A nanobody against Staphylococcus aureus EsaC

The starting design was a 120-residue nanobody modelled against a helical face of EsaC, a protein from Staphylococcus aureus. All structures and changes in binding described here came from prediction, and none from experiment.

Target sequence: MEVRSGYLRKAEQYNRLEFNLSIALDDVESTAKDVQTAKSSANKDSVSVKGKAPNTLYIEKRNLMKQKLEMLGEDIDKNKESLQKAKGIAGEKASEYFNKAMN

Starting nanobody: QVKLQQSGGGLVQPGGSLRLSCAASESIFGYSIMGWYRQAPGNQRELVATIFSSGSTIYADSVKGRFTISRDNAKNTVYLQMNNLEPGDTAVYYCNLLRFPRGEPFYDYWGQGTQVTVSS

Predicted complex (target, then binder):
Amino acid sequence: MEVRSGYLRKAEQYNRLEFNLSIALDDVESTAKDVQTAKSSANKDSVSVKGKAPNTLYIEKRNLMKQKLEMLGEDIDKNKESLQKAKGIAGEKASEYFNKAMN
Amino acid sequence: QVKLQQSGGGLVQPGGSLRLSCAASESIFGYSIMGWYRQAPGNQRELVATIFSSGSTIYADSVKGRFTISRDNAKNTVYLQMNNLEPGDTAVYYCNLLRFPRGEPFYDYWGQGTQVTVSS
């Protein structure tokens, strides 16, 4: 009885963690979309000037911003992978402790 | 005190389908684990399916691929969709709710039971 109650409490705790991690994943996915939008906007800001070369300083700043956005996108992907793994582990632990409570 | 009201069930031929419902008198949103159990005459009550607040599910091996548990938090209701029913599924089915109030012991609630009979 006391051991069953302890297992159920652990199952609930890991279920709460899994749920909160799913919320964090939604936030990360929203951020990934914002970064993709910013990358698209940076491409639209490319100067297309008939008969004139674009300003060199403008091109350098644009390229730097694109590089920073690409690096940010890569960092977001790494965070997403870590959260997905953690969510998976939390779900497995919740099931494991629930099954222990049922036996 | 939460009350669980079950509905659905009845007599069906093998291969048929039924949908069980279990409505809670209070919100089931948040920290709760709900499930379906069944008991055939002469047997102990056994787990059929469980759904966590996260939406994650557990199924008994004997019902995997045939039964689906789901929840509708707006209606405070959990469902069990039973497809490809077999005579071995004949039992009284019970809805269960485990509540985990913050900083308090959990609470264990059961529905009244509903008979499911699968017979030619």
């Amino acid at each position: 009885m006391e051991v069953r109650s302890g297992y159920l409490r652990k199952a609930e705790q890991y279920n709460r963690l899994e749920f909160n991690l799913s919320i964090a994943l939604d936030d990360v996915e929203s951020t990934a979309k914002d970064v993709q939008t910013a990358k698209s906007s940076a491409n639209k800001d490319s100067v297309s000037v008939k008969g004139k070369a674009p300003n060199t300083l403008y091109i350098e700043k644009r390229n730097l911003m694109k590089q920073k956005l690409e690096m940010l996108g890569e960092d977001i992907d790494k965070n997403k992978e870590s959260l997905q793994k953690a969510k998976g582990i939390a779900g497995e632990k919740a099931s494991e402790y629930f099954n222990k409570a049922m036996n | 005190q939460v009350k669980l009201q079950q509905s659905g069930g009845g007599l069906v031929q093998p291969g048929g389908s039924l949908r069980l419902s279990c409505a809670a008198s209070e919100s089931i949103f948040g920290y709760s684990i709900m499930g379906w159990y069944r008991q055939a005459p002469g047997n102990q009550r056994e787990l059929v399916a469980t759904i966590f607040s996260s939406g994650s599910t557990i199924y008994a091996d004997s019902v995997k691929g045939r039964f689906t548990i789901s929840r509708d938090n707006a209606k405070n209701t959990v469902y069990l969709q039973m497809n490809n029913l077999e005579p071995g599924d004949t039992a009284v089915y019970y809805c269960n709710l485990l509540r985990f109030p913050r900083g308090e012991p959990f609470y264990d609630y059961w529905g009244q039971g509903t008979q499911v009979t699968v017979s030619s």

Residues are numbered sequentially along each chain, with no antibody numbering scheme. The nanobody's CDR2 lay across the target's Asn15, Glu18 and Phe19 and reached Ala94, Ser95 and Phe98 on another helical stretch. CDR1 touched the target's Arg16 and Phe98, CDR3 lay around Leu8 and Glu12, and framework side chains met Phe98 and Met102. Each variant was made from the best design so far, its parent. Mutations are always in the nanobody.

1. Ser54 to Tyr was combined with Ile58 to Tyr, both in CDR2. The serine had hydrogen-bonded to the target's Asn15 and Glu18 and touched Phe19, while the isoleucine lay against Ser95 and Phe98. Predicted affinity fell. The variant could not be placed reliably on the target. The added rings may have crowded the interface, but neither was tested alone.

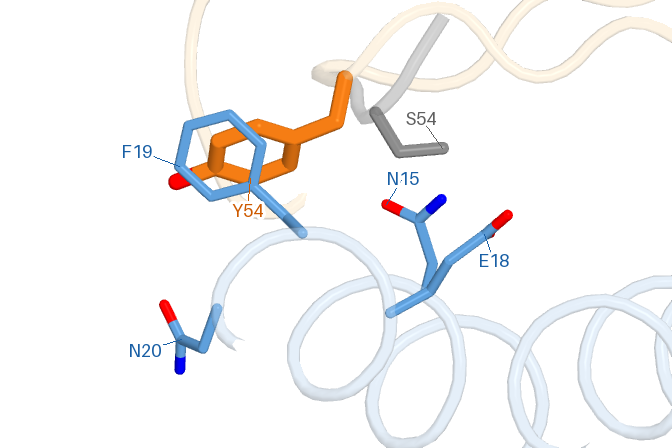
Ser54 to Tyr, overlaid on the parent's pose near Asn15, Glu18 and Phe19, with the old side chain gray, the new one orange and target residues blue. In every panel, a dashed line is a polar contact in that particular model; a bond that most other predictions lack is treated as absent in the text.

2. Ile33 to Val in CDR1 came with Leu98 to Pro in CDR3. The old side chains had rested on the target's Phe98 and Leu8, respectively. The variant was a poorer predicted binder, with no dependable binding mode. Both mutations trimmed hydrophobic surface, and proline also restricts the backbone, so either could have been responsible.

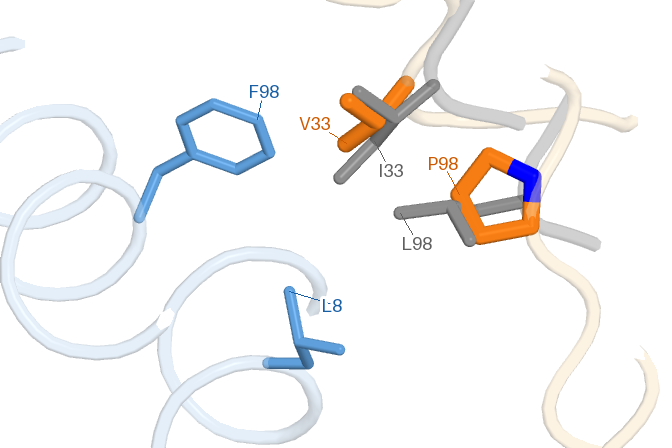
Ile33 to Val and Leu98 to Pro, overlaid on the parent's pose beside the target's Phe98 and Leu8.

3. Ser54 to Ala removed the CDR2 hydroxyl at a position that had hydrogen-bonded to the target's Asn15 and Glu18. Predicted affinity rose sharply, and this variant became the parent. The alanine sat against Glu18. In CDR1, Phe29 and Tyr31 now reached the target's Phe19, and Tyr31 hydrogen-bonded to Asn20. A polar group must shed water to enter an interface, so the serine's bonds may not have repaid that cost, and a methyl perhaps let the loops settle better.

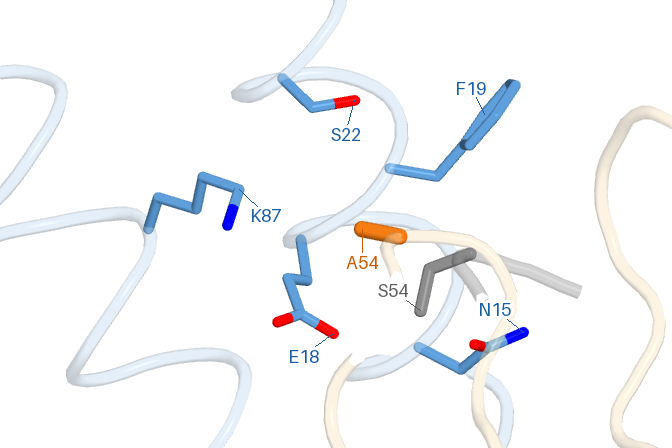
Ser54 to Ala, with the target's Asn15, Glu18, Phe19 and Lys87.

4. Tyr31 to Phe in CDR1 was paired with Ser56 to Leu in CDR2. The tyrosine had lain along the target's Arg16, Phe19 and Asn20, hydrogen-bonding to the last, and the serine had bonded to Glu18. Predicted affinity decreased steeply, and the model gave no trustworthy complex. Each mutation removed a hydroxyl at a hydrogen-bonding position, a plausible cause, though their effects could not be separated.

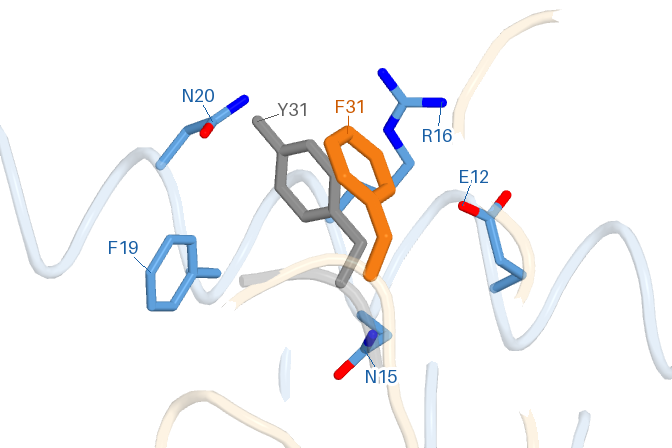
Tyr31 to Phe, overlaid on the parent's pose near the target's Arg16, Phe19 and Asn20.

5. Phe100 to Asn replaced a CDR3 ring that had covered the target's Leu8 and Glu12. This was a poorer predicted binder. The asparagine still touched Glu12 and made a backbone hydrogen bond with Arg16, but no longer reached Leu8. A small amide probably could not replace the ring's broad nonpolar surface.

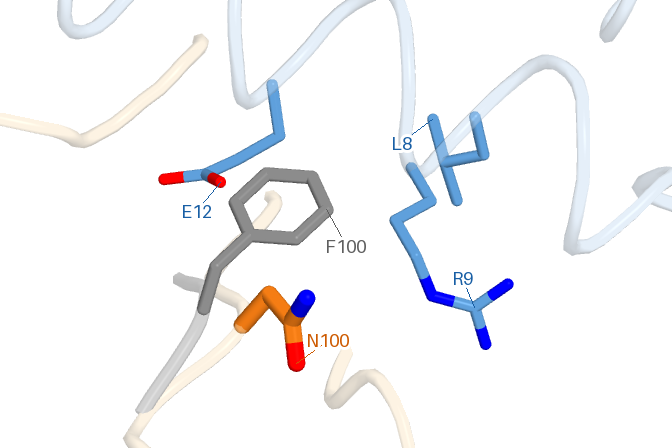
Phe100 to Asn, with the target's Leu8, Arg9 and Glu12.

6. Ile33 to Arg changed a CDR1 residue that, in this parent, leaned on the target's Asn15. Predicted affinity fell a long way. The arginine formed a salt bridge with Glu12 and touched Phe98, but the nanobody's Ser53 lost its hydrogen bonds to Asn15, and Phe106 left the target's Leu8. Accommodating a long, charged side chain apparently disturbed more than the salt bridge was worth.

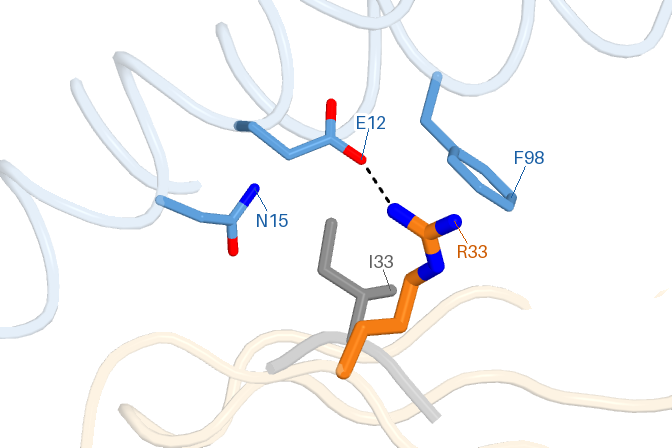
Ile33 to Arg, with the target's Glu12, Asn15 and Phe98.

7. Ser53 to Arg altered a CDR2 residue that had made both backbone and side-chain hydrogen bonds with the target's Asn15 and touched Phe19. Predicted affinity decreased. The arginine kept only the Phe19 contact, and the nanobody's Tyr31 came away from Arg16, Phe19 and Asn20. New packing elsewhere, including Leu47 on the target's Phe98, seemingly did not make up for these losses.

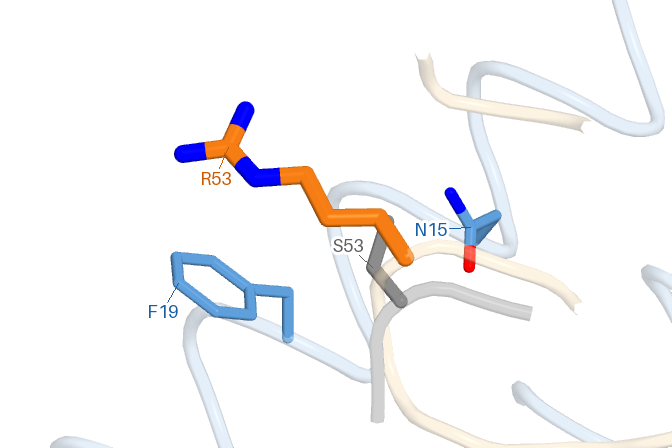
Ser53 to Arg, with the target's Asn15 and Phe19.

8. Ala54 to Lys lengthened the CDR2 side chain resting on the target's Glu18. The variant was a much poorer predicted binder and had no well-defined placement. Although lysine complements glutamate in charge, the target's Lys87 was also nearby, and the site probably had little room. That reading also fit the earlier variant carrying tyrosine here.

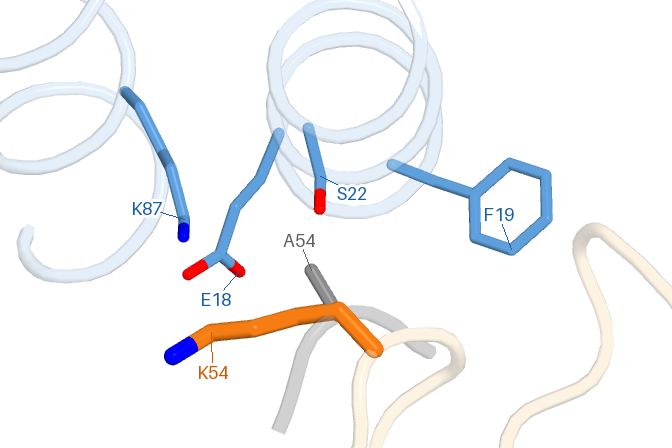
Ala54 to Lys, with the target's Glu18, Phe19, Ser22 and Lys87.

9. Ser53 to Tyr put a ring in place of the serine that bonded to the target's Asn15 and touched Phe19. Predicted affinity fell. The tyrosine lay against Phe19 without bonding to Asn15, while in CDR1 Phe29 left Phe19 and Tyr31 left Asn20. As with arginine, bulk here seemed to cost both the local hydrogen bonds and part of the neighboring loop's hold.

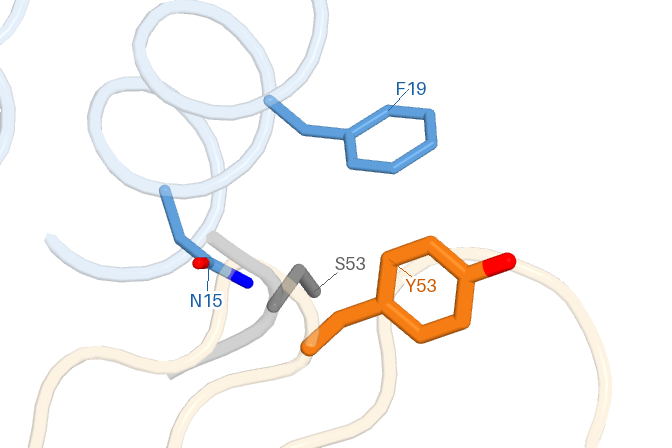
Ser53 to Tyr, with the target's Asn15 and Phe19.

10. Ser32 to Leu in CDR1 accompanied Ser53 to Thr in CDR2. Ser32 had only grazed the target's Asn15, to which Ser53 was hydrogen-bonded. The pair made a poorer predicted binder. Threonine preserved those bonds and leucine remained marginal, but packing by Phe29, Tyr31 and Ile33 on the target's Phe19, Asn20 and Asn15, respectively, was lost. Keeping the bonds was thus not enough, and either mutation might have displaced CDR1.

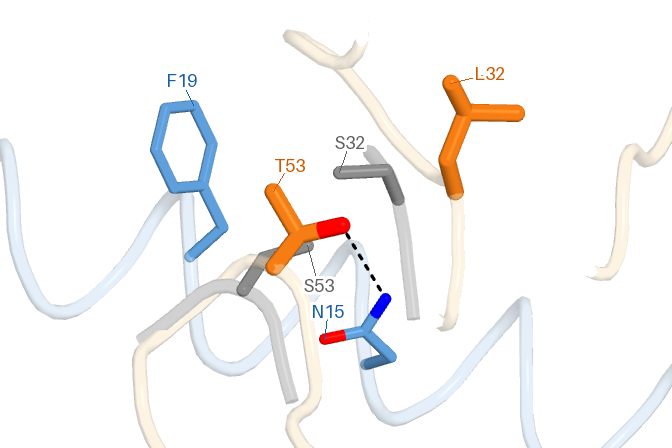
Ser53 to Thr and Ser32 to Leu, with the target's Asn15 and Phe19.

11. Phe52 to Val shrank a CDR2 side chain that had spanned the target's Asn15, Ala94, Ser95 and Phe98. Predicted affinity increased, making this the new parent. The nanobody shifted, with valine nestling among Asn15, Glu18, Gly91 and Ala94. Its Ile33 reached Ala94, and framework Tyr37 met Phe98 and hydrogen-bonded to Asn99, although the CDR1 contacts of Phe29 with Phe19 and Tyr31 with Asn20 were lost. The ring may have been propping the nanobody away from the flat patch formed by the target's glycine and alanine.

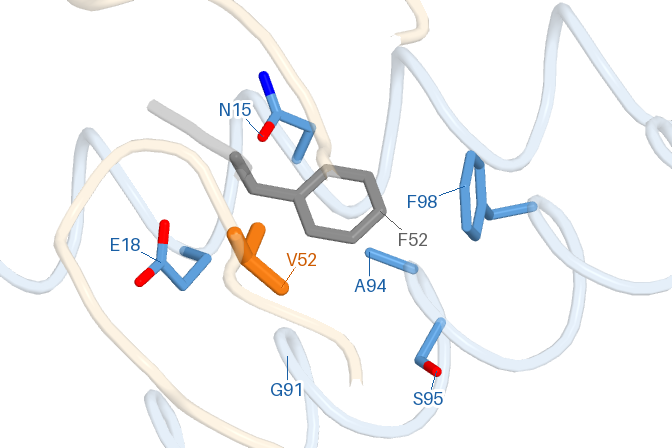
Phe52 to Val, with the target's Asn15, Glu18, Gly91, Ala94, Ser95 and Phe98.

12. Ser56 to Arg in CDR2 was combined with Phe100 to Thr in CDR3. In the shifted parent, the serine hydrogen-bonded to the target's Glu18 and Lys87, and the ring covered Ala11, Glu12 and Asn15. Predicted affinity fell steeply, and no convincing complex emerged. Crowding near Lys87 and loss of the ring were both possible causes.

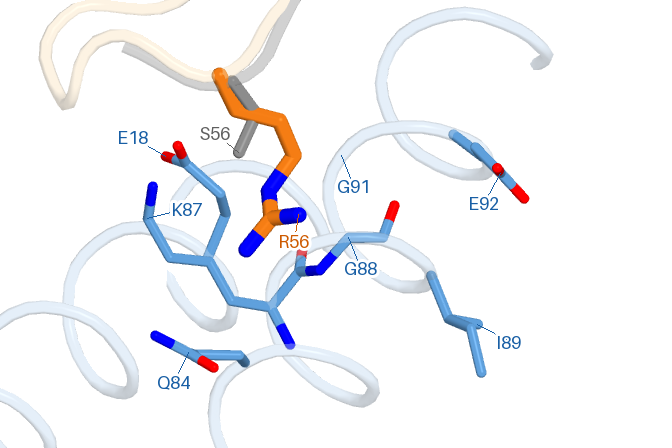
Ser56 to Arg, overlaid on the parent's pose near the target's Glu18, Lys87 and Gly91.

13. Thr50 to Gln and Ser56 to Tyr both fell within CDR2. The threonine had hydrogen-bonded to the target's Ser95, and the serine to Glu18 and Lys87. The result was a far poorer predicted binder whose position on the target was uncertain. Short polar residues probably suited this close approach, though neither enlargement was tested separately.

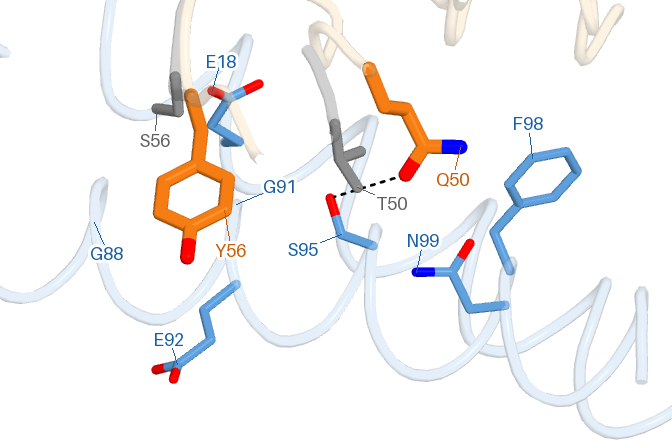
Ser56 to Tyr and Thr50 to Gln, with the target's Glu18, Gly91, Ser95 and Phe98.

14. Phe100 to Leu exchanged the CDR3 ring over the target's Ala11, Glu12 and Asn15 for an aliphatic side chain. Predicted affinity decreased greatly, leaving no reliable model of the complex. Hydrophobicity alone was apparently insufficient. Together with the asparagine and threonine variants, this suggested that the ring's size and flat shape mattered.

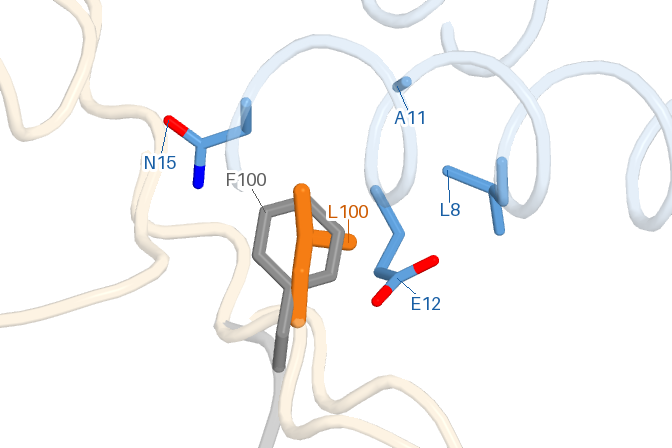
Phe100 to Leu, with the target's Leu8, Ala11, Glu12 and Asn15.

15. Ser56 to Thr in CDR2 came with Asn96 to Gly in CDR3. The serine had bonded to the target's Glu18 and Lys87, and the asparagine had pressed against Phe98 and Met102. Predicted affinity rose, and both mutations were carried forward. Threonine retained the Glu18 bonds and added contact with Gly91, though the Lys87 bond disappeared. Glycine only brushed Phe98 and Met102, and the nanobody's Leu98 lost contact with Met102. The extra methyl may have filled a gap, or removing the amide may have eased the fit; the pair did not distinguish these.

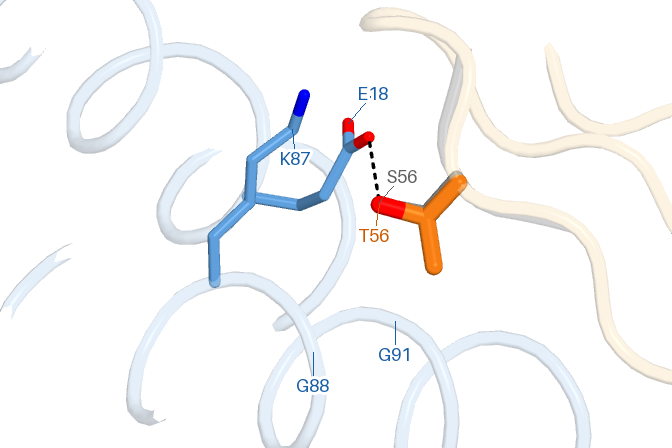
Ser56 to Thr, with the target's Glu18, Lys87, Gly88 and Gly91.

16. Asp108 to Glu lengthened a CDR3 residue that formed a salt bridge with the target's Arg4 and touched Met102. Predicted affinity was essentially unchanged, and the parent was retained. Glutamate made the same contacts, suggesting that this site tolerated either length of acidic side chain.

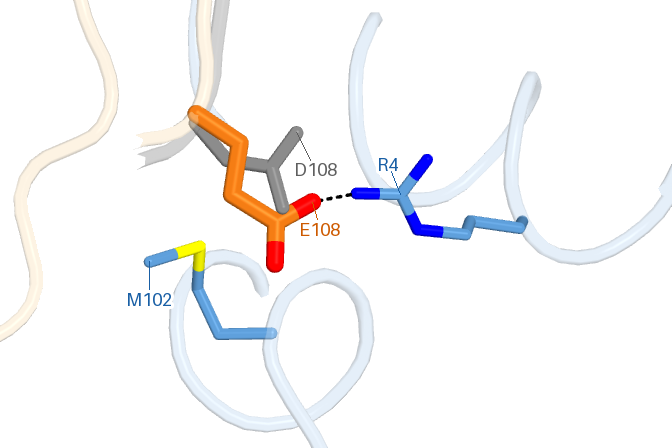
Asp108 to Glu, with the target's Arg4 and Met102.

The best design was variant 15, carrying Phe52 to Val, Ser54 to Ala, Ser56 to Thr and Asn96 to Gly. It was a far better predicted binder than the start, with a confidently modelled interface.

Final nanobody: QVKLQQSGGGLVQPGGSLRLSCAASESIFGYSIMGWYRQAPGNQRELVATIVSAGTTIYADSVKGRFTISRDNAKNTVYLQMNNLEPGDTAVYYCGLLRFPRGEPFYDYWGQGTQVTVSS

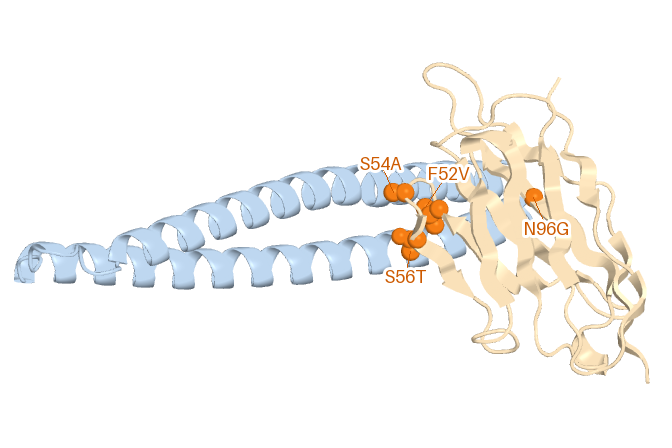
The whole final complex, with the target pale blue, the nanobody pale orange and side chains that differ from the start as orange spheres.

Overall, the predictions favored a compact CDR2 lying close against the target. That meant valine at 52 over the target's Gly91 and Ala94, alanine at 54 beside Glu18, and short hydroxyl-bearing residues at 50, 53 and 56, bonding to the target's Ser95, Asn15 and Glu18, respectively. They also favored keeping nonpolar Ile33 and an aromatic ring at 100, against the target's Ala11, Glu12 and Asn15. In the final model, the nanobody's Tyr37, Leu47, Leu98, Phe106 and Trp110 together covered the target's Leu8, Phe98 and Met102, though none was tested alone. Either acidic residue served at 108, opposite the target's Arg4.

The changes the predictions disfavored were bulky side chains at 53 and 54, loss of the ring at 100, and long basic residues at 33 or 54, even with a target glutamate nearby. Large residues at 56 also fared badly, though only in paired mutations. On this surface, predicted binding appeared to depend more on a close fit than on added charge or bulk.